Substitutions in a minibinder against a DUF2911 domain-containing protein

The target is a DUF2911 domain-containing protein.

Target sequence: MISFVTFGQTDKSKRPSPPDSVKVTTADGVTIAIHYSKPSLKGRQLGVDIAPVGKIWRMGANEATTFEVNKNVTIDGKALPAGKYSLYSIPGEQQSTIIFNKVWNQWGTKYDEGQDALRVEVSNTSTSTSQEQFTIMATPAGIVTFTWGEHAIPFQVKASKK

Starting binder sequence: MKKFTKEDIDKLLDKLEEIVKKGGDPYPEMKKFAEESGAPEEIIKKFEELREKYGDDDFDPYDVEIYLLEVKKKLQ

Co-folded model of the target and the binder:
Amino acid sequence: MISFVTFGQTDKSKRPSPPDSVKVTTADGVTIAIHYSKPSLKGRQLGVDIAPVGKIWRMGANEATTFEVNKNVTIDGKALPAGKYSLYSIPGEQQSTIIFNKVWNQWGTKYDEGQDALRVEVSNTSTSTSQEQFTIMATPAGIVTFTWGEHAIPFQVKASKK
Amino acid sequence: MKKFTKEDIDKLLDKLEEIVKKGGDPYPEMKKFAEESGAPEEIIKKFEELREKYGDDDFDPYDVEIYLLEVKKKLQ
């Protein structure tokens, strides 16, 4: 037992879907910061039992996945102002819709499409090995990749010219 | 007996969020809250199914969230 944990607090790392984060500064000067929780497949069928094709999915677990950029950017060529957003998706068979939403400080089940800032269609890719835990990665080139099972979804972040 | 609504599902989702934030096994509290809220027996039985599905003492709140969101989507 942790003797200094205040009453009612918990160690989030012990959740079935523990928290993780990504922070990178890209070659073109964008700081990308992402906080999320990592659900595991646990024998569930991706695209059917979990992250179902054609239905909204919160790209993580527990608290909303947050995505923050320190300057105006493009996401696969589409403008997104500097700021902090939540991430949601609508998985598809060949393409997925990635949703940047203006309300980020809540549980991930509280999606309100009326607060969408941007929707981007992204081509699905696949991996040769299965990723048991949902994982988000970002590179200095500005490529953000979401991987789960044998599926991956990448998009490109670039600083806006102005 | 009152018809179970999207707002009632949102209350169940809010309760699950509360339980996950404080830690521990969410099943006893979710079952109790759902029963006290007059949730249809179908929902309570689904929680029991999800608890036992994987042969694990750990109740995964993610499965409950998935189910409740699907129920909410089917309600008008």

All structures and binding outcomes described here are computed predictions, and none has been measured.

1. Q: How does Glu48Lys, in the binder's third helix, compare with the starting design? A: It scores above the start and becomes the working design. Neither side chain holds a lasting contact with the target. Elsewhere, binder Tyr62 gains packing against target Trp148 but loses it against Arg58, along with a hydrogen bond to the Gly60 backbone, and binder Asp63 stops packing against target Arg44. These shifts do not clearly explain the gain.

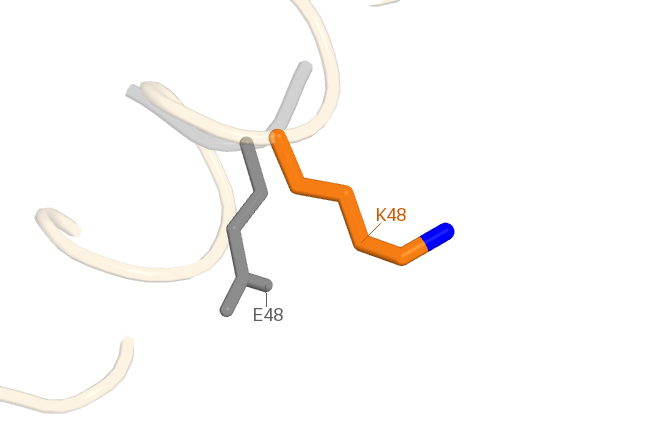
Glu48Lys, with the old side chain gray and the new one orange; target residues, blue in close-ups, are too distant to appear here. Each close-up shows one of several predicted models, with close polar atoms joined by dashes; the text follows the consensus of the predictions, so the two can differ.

2. Q: What does Ile66Met do in the binder's fourth helix? A: The candidate is expected to be a far weaker binder than the working design, so Ile66 stays. The isoleucine only grazes target Asp49 and Ile50, yet with methionine the binder cannot be placed reliably. A longer, unbranched chain may fit poorly here, though such light contacts hardly account for so large a loss.

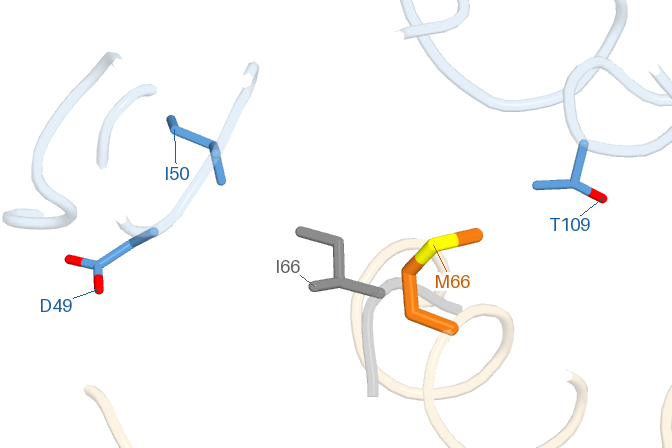
Ile66Met beside target Asp49, Ile50 and Thr109.

3. Q: How does Asp14Pro fare in the binder's first helix? A: It scores far below the working design and is dropped. Asp14 forms a salt bridge with target Lys110, whereas the proline candidate has no dependable binding arrangement. Proline removes the negative charge and lacks the backbone amide hydrogen a helix uses, so both the pairing and the helix may suffer.

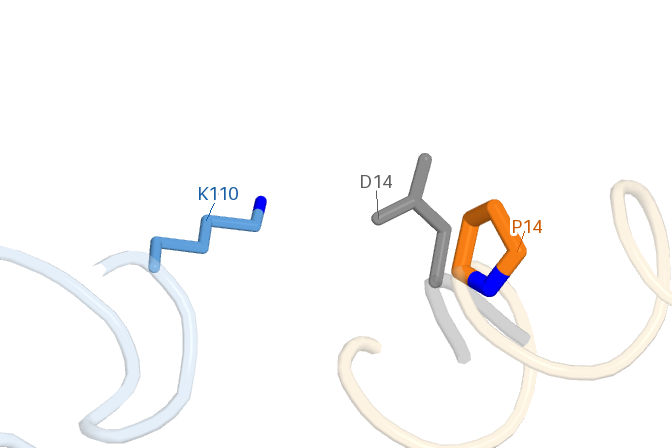
Asp14Pro with target Lys110.

4. Q: What follows from Val20Tyr, further along the same helix? A: Much weaker binding is expected, and valine is retained. Val20 rests against target Arg15 and Trp107; with tyrosine, the modelled complex becomes uncertain. A space that suits a small branched side chain probably cannot take a bulky aromatic ring.

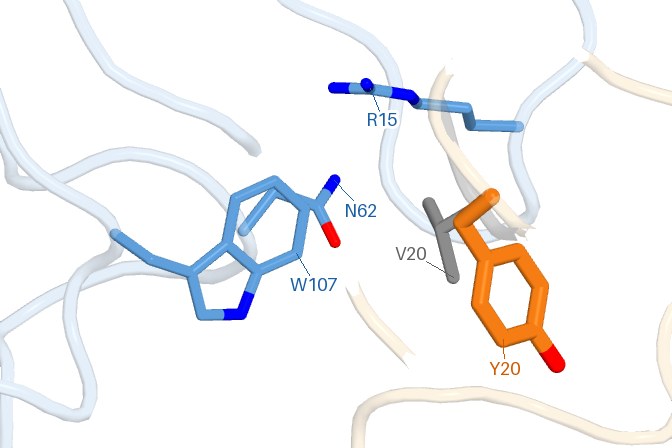
Val20Tyr among target Arg15, Asn62 and Trp107.

5. Q: Where does Asp58Glu, in a binder loop, leave the design? A: This candidate is expected to be a stronger binder, and the substitution joins Glu48Lys in the working design. Both aspartate and glutamate form a salt bridge with target Lys42. The extra methylene may let the carboxylate meet the lysine more comfortably, but the unchanged pairing does not establish the reason.

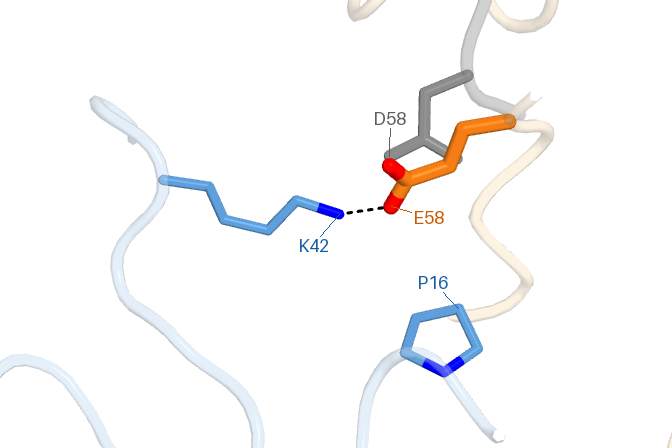
Asp58Glu near target Pro16 and Lys42.

6. Q: What is the effect of Glu65Tyr in the binder's fourth helix? A: The candidate scores far below the working design and is set aside. Glu65 makes a salt bridge with target Arg58, hydrogen bonds to Trp107 and lies against Thr109. With tyrosine there is no trustworthy placement on the target, plausibly because a large neutral ring cannot stand in for a carboxylate in this polar network.

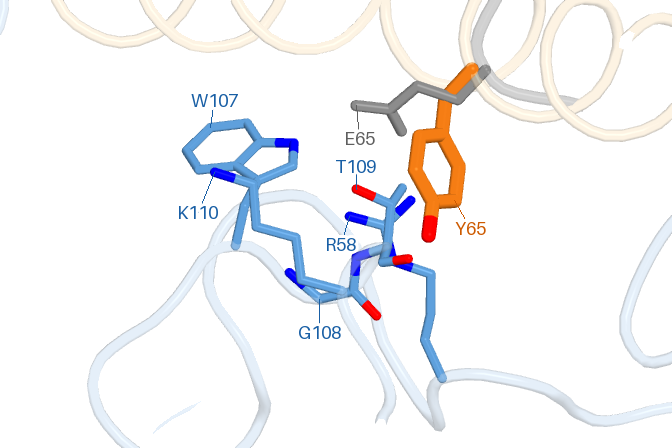
Glu65Tyr laid onto the earlier design's pose, with target Arg58, Trp107, Gly108, Thr109 and Lys110.

7. Q: How does the binder respond to Asp14Glu in its first helix? A: It is expected to be a much weaker binder, so Asp14 remains. The salt bridge to target Lys110 disappears, and glutamate finds no stable partner. Binder Lys21 gains a backbone hydrogen bond to target Thr10, while binder Asp60 loses its packing against target Pro16. Charge alone seems insufficient at position 14, where the shorter side chain may put the carboxylate just where the lysine can meet it.

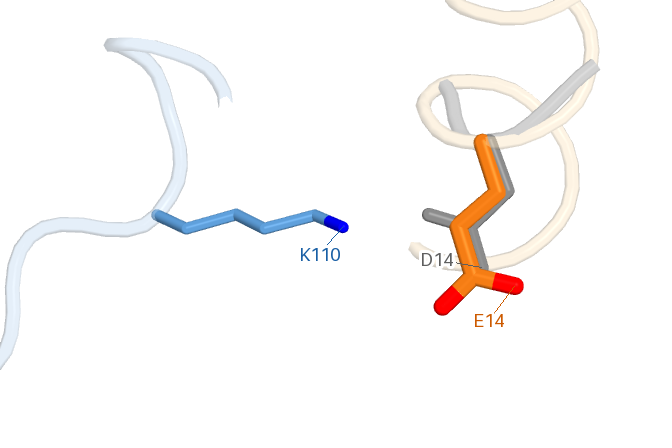
Asp14Glu with target Lys110.

8. Q: What happens with Leu69Glu in the binder's fourth helix? A: It scores far below the working design, which keeps its leucine. Leu69 sits against target Thr109, while glutamate only brushes that residue. The likely cost is lost nonpolar packing, with a charged group introduced that gains no salt bridge to the target in return.

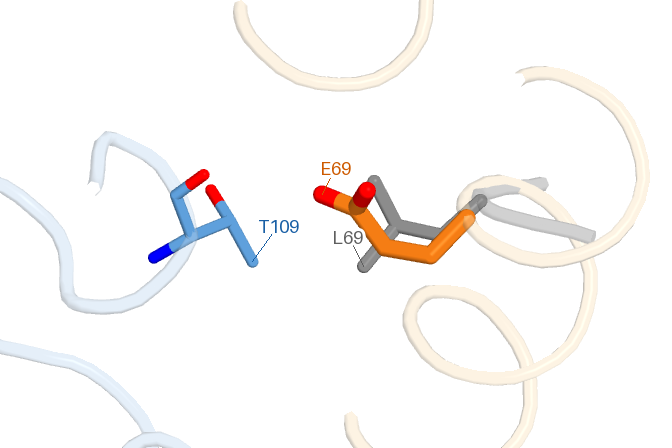
Leu69Glu beside target Thr109.

9. Q: How does Phe4Met, in the loop near the binder's amino terminus, compare? A: It scores about level with the working design and is not carried forward. Neither residue engages the target in a sustained way, which is consistent with an exchange of hydrophobic side chains outside the interface mattering little.

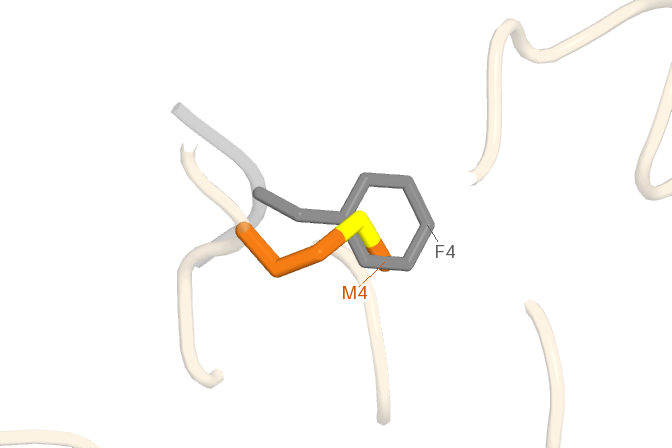
Phe4Met, with no target residue near enough to draw.

10. Q: What does Asp14Tyr do in the binder's first helix? A: A far weaker binder is expected, and the working design is unchanged. The aspartate that pairs with target Lys110 is gone, and no convincing complex emerges. Together with the proline and glutamate results, this suggests that the position needs both the charge and the short reach of aspartate.

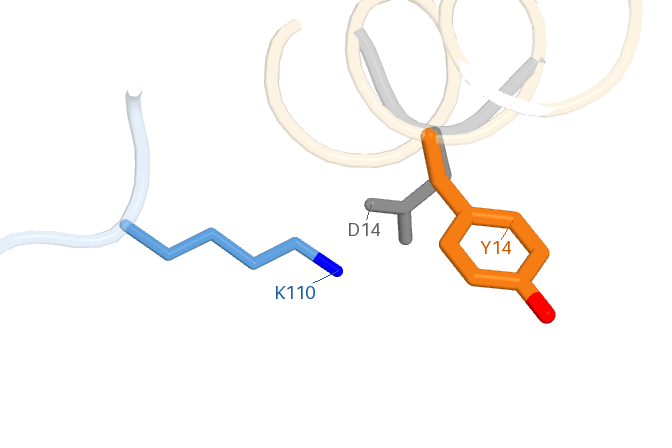
Asp14Tyr laid onto the earlier design's pose, with target Lys110.

11. Q: How does Lys21Thr, also in the first helix, turn out? A: It scores below the working design, so Lys21 stays. Lysine lies against target Trp107, whereas threonine only skims Trp107 and Arg15. New contacts appear elsewhere: binder Val20 makes a backbone hydrogen bond to target Arg15, and binder Glu58 and Pro61 settle against target Pro16. These apparently do not make up for losing the long lysine chain against the indole ring.

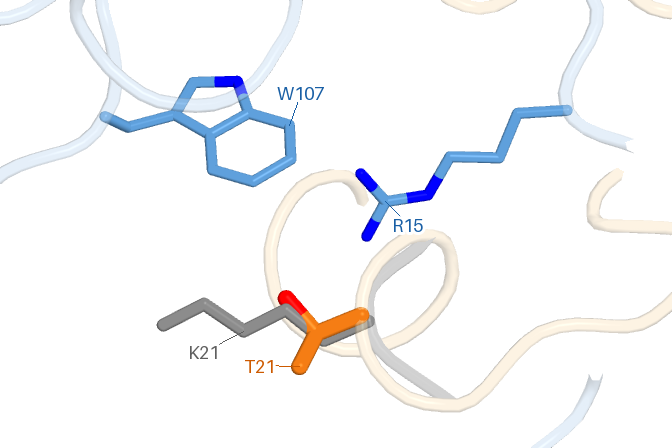
Lys21Thr near target Arg15 and Trp107.

12. Q: What comes of Glu65Pro in the binder's fourth helix? A: The candidate is expected to be a much weaker binder and is discarded. Glutamate engages target Arg58, Trp107 and Thr109, but with proline the binder's position is unresolved. Proline may distort the helix, although the similar result with tyrosine points to the missing carboxylate as a shared cause.

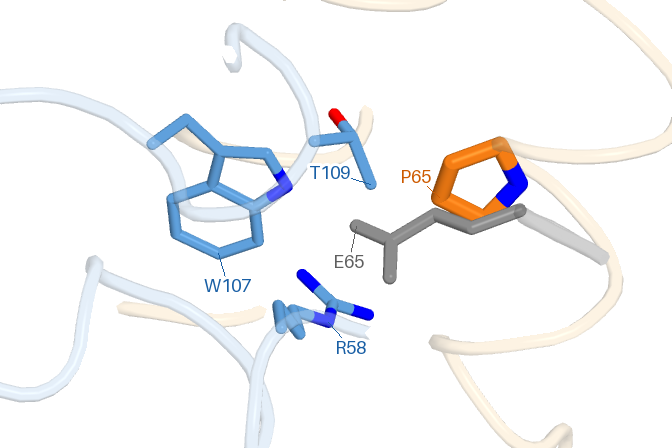
Glu65Pro with target Arg58, Trp107 and Thr109.

13. Q: Where does Tyr62Glu, in the same helix, stand? A: It scores far below the working design, and tyrosine is kept. Tyr62 nestles among target Pro39, Arg44, Ile50, Ala61 and Trp148 and hydrogen bonds to Trp57. The glutamate candidate has no reliable bound arrangement. A smaller, charged side chain probably leaves this largely nonpolar pocket underfilled and is costly to remove from water.

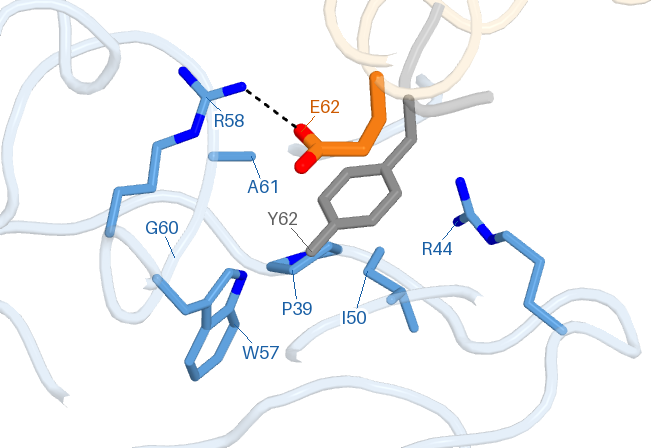
Tyr62Glu among target Pro39, Arg44, Ile50, Trp57, Arg58, Gly60 and Ala61.

14. Q: What is the result of Lys73Asp, further along the fourth helix? A: It scores above the working design and is carried forward with Glu48Lys and Asp58Glu. Binder Lys73 places a positive charge close to target Lys55, while aspartate makes no persistent contact with the target. The gain therefore seems to come from relieving repulsion, with no need for a new salt bridge.

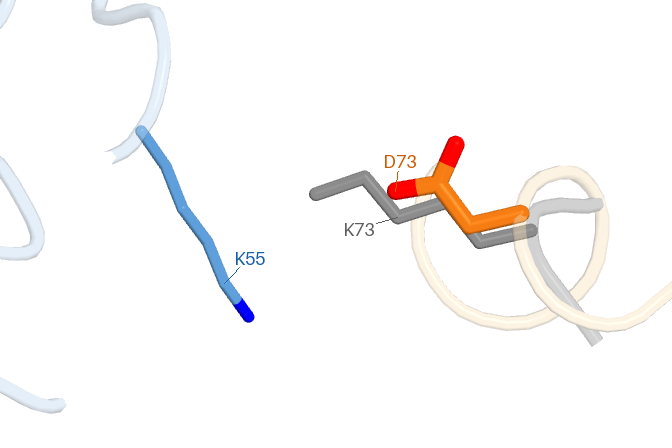
Lys73Asp near target Lys55.

15. Q: How does Val20Leu fare in the binder's first helix? A: The candidate is expected to be a weaker binder than the working design, so valine stays. Valine touches both target Arg15 and Trp107, but leucine keeps only Trp107, although binder Tyr62 gains a hydrogen bond to the backbone of target Gly60. As with tyrosine at position 20, extra bulk appears to spoil the fit, here less severely.

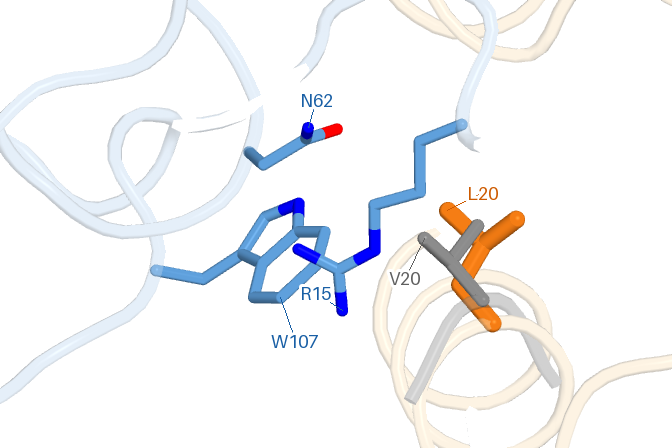
Val20Leu among target Arg15, Asn62 and Trp107.

16. Q: What does Asp63Glu do in the binder's fourth helix? A: It scores far below the working design and is not adopted. Either acid forms a salt bridge with target Arg44, and binder Ile66 even gains packing against target Ile50. The contacts do not explain the loss; one possibility is that the longer chain keeps its bridge only in a strained conformation.

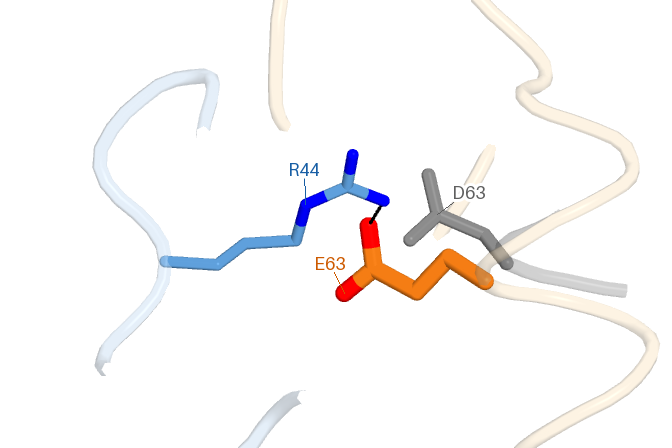
Asp63Glu beside target Arg44.

The best design overall is Glu48Lys+Asp58Glu+Lys73Asp, from candidate 14. It is expected to be a far stronger binder than the starting design, and its interface is predicted with confidence.

Final binder sequence: MKKFTKEDIDKLLDKLEEIVKKGGDPYPEMKKFAEESGAPEEIIKKFKELREKYGDDEFDPYDVEIYLLEVKDKLQ

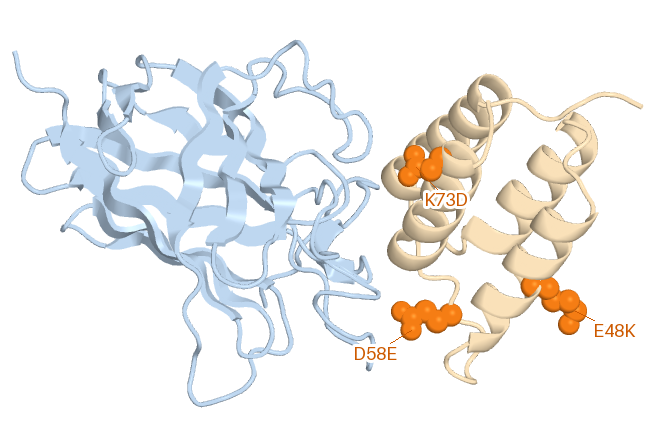
The whole final complex, with the target pale blue, the binder pale orange and the side chains changed by Glu48Lys+Asp58Glu+Lys73Asp as orange spheres.

Against this site, made mostly of target loops, the predictions favor a binder that combines close packing with well-placed acids facing lysines and arginines. In the binder's fourth helix, they favor tyrosine at 62 to fill the pocket around target Pro39, Ile50, Ala61 and Trp148 and hydrogen bond to Trp57. They also favor glutamate at 65 for target Arg58 and Trp107, nonpolar leucine at 69 against target Thr109, and isoleucine over methionine at 66. In the first helix, compact valine at 20 and long lysine at 21 are preferred against target Trp107. Binder Glu17 also meets target Trp107 and Lys110, though no candidate tests it.

The preferred length of each acid depends on its position. Aspartate is favored at binder positions 14 and 63, facing target Lys110 and Arg44 respectively, while glutamate is favored at 58, where it shares target Lys42 with binder Asp60. Among positions without lasting target contacts, aspartate is preferred to lysine at 73, and lysine to glutamate at 48, the latter for no clear reason.

The predictions argue against a positive charge beside target Lys55, extra bulk at binder position 20, acids in place of the packing residues at 62 and 69, and proline or tyrosine in place of the helical acids at 14 and 65. They also caution against treating aspartate and glutamate as interchangeable, even when the modelled salt bridge survives.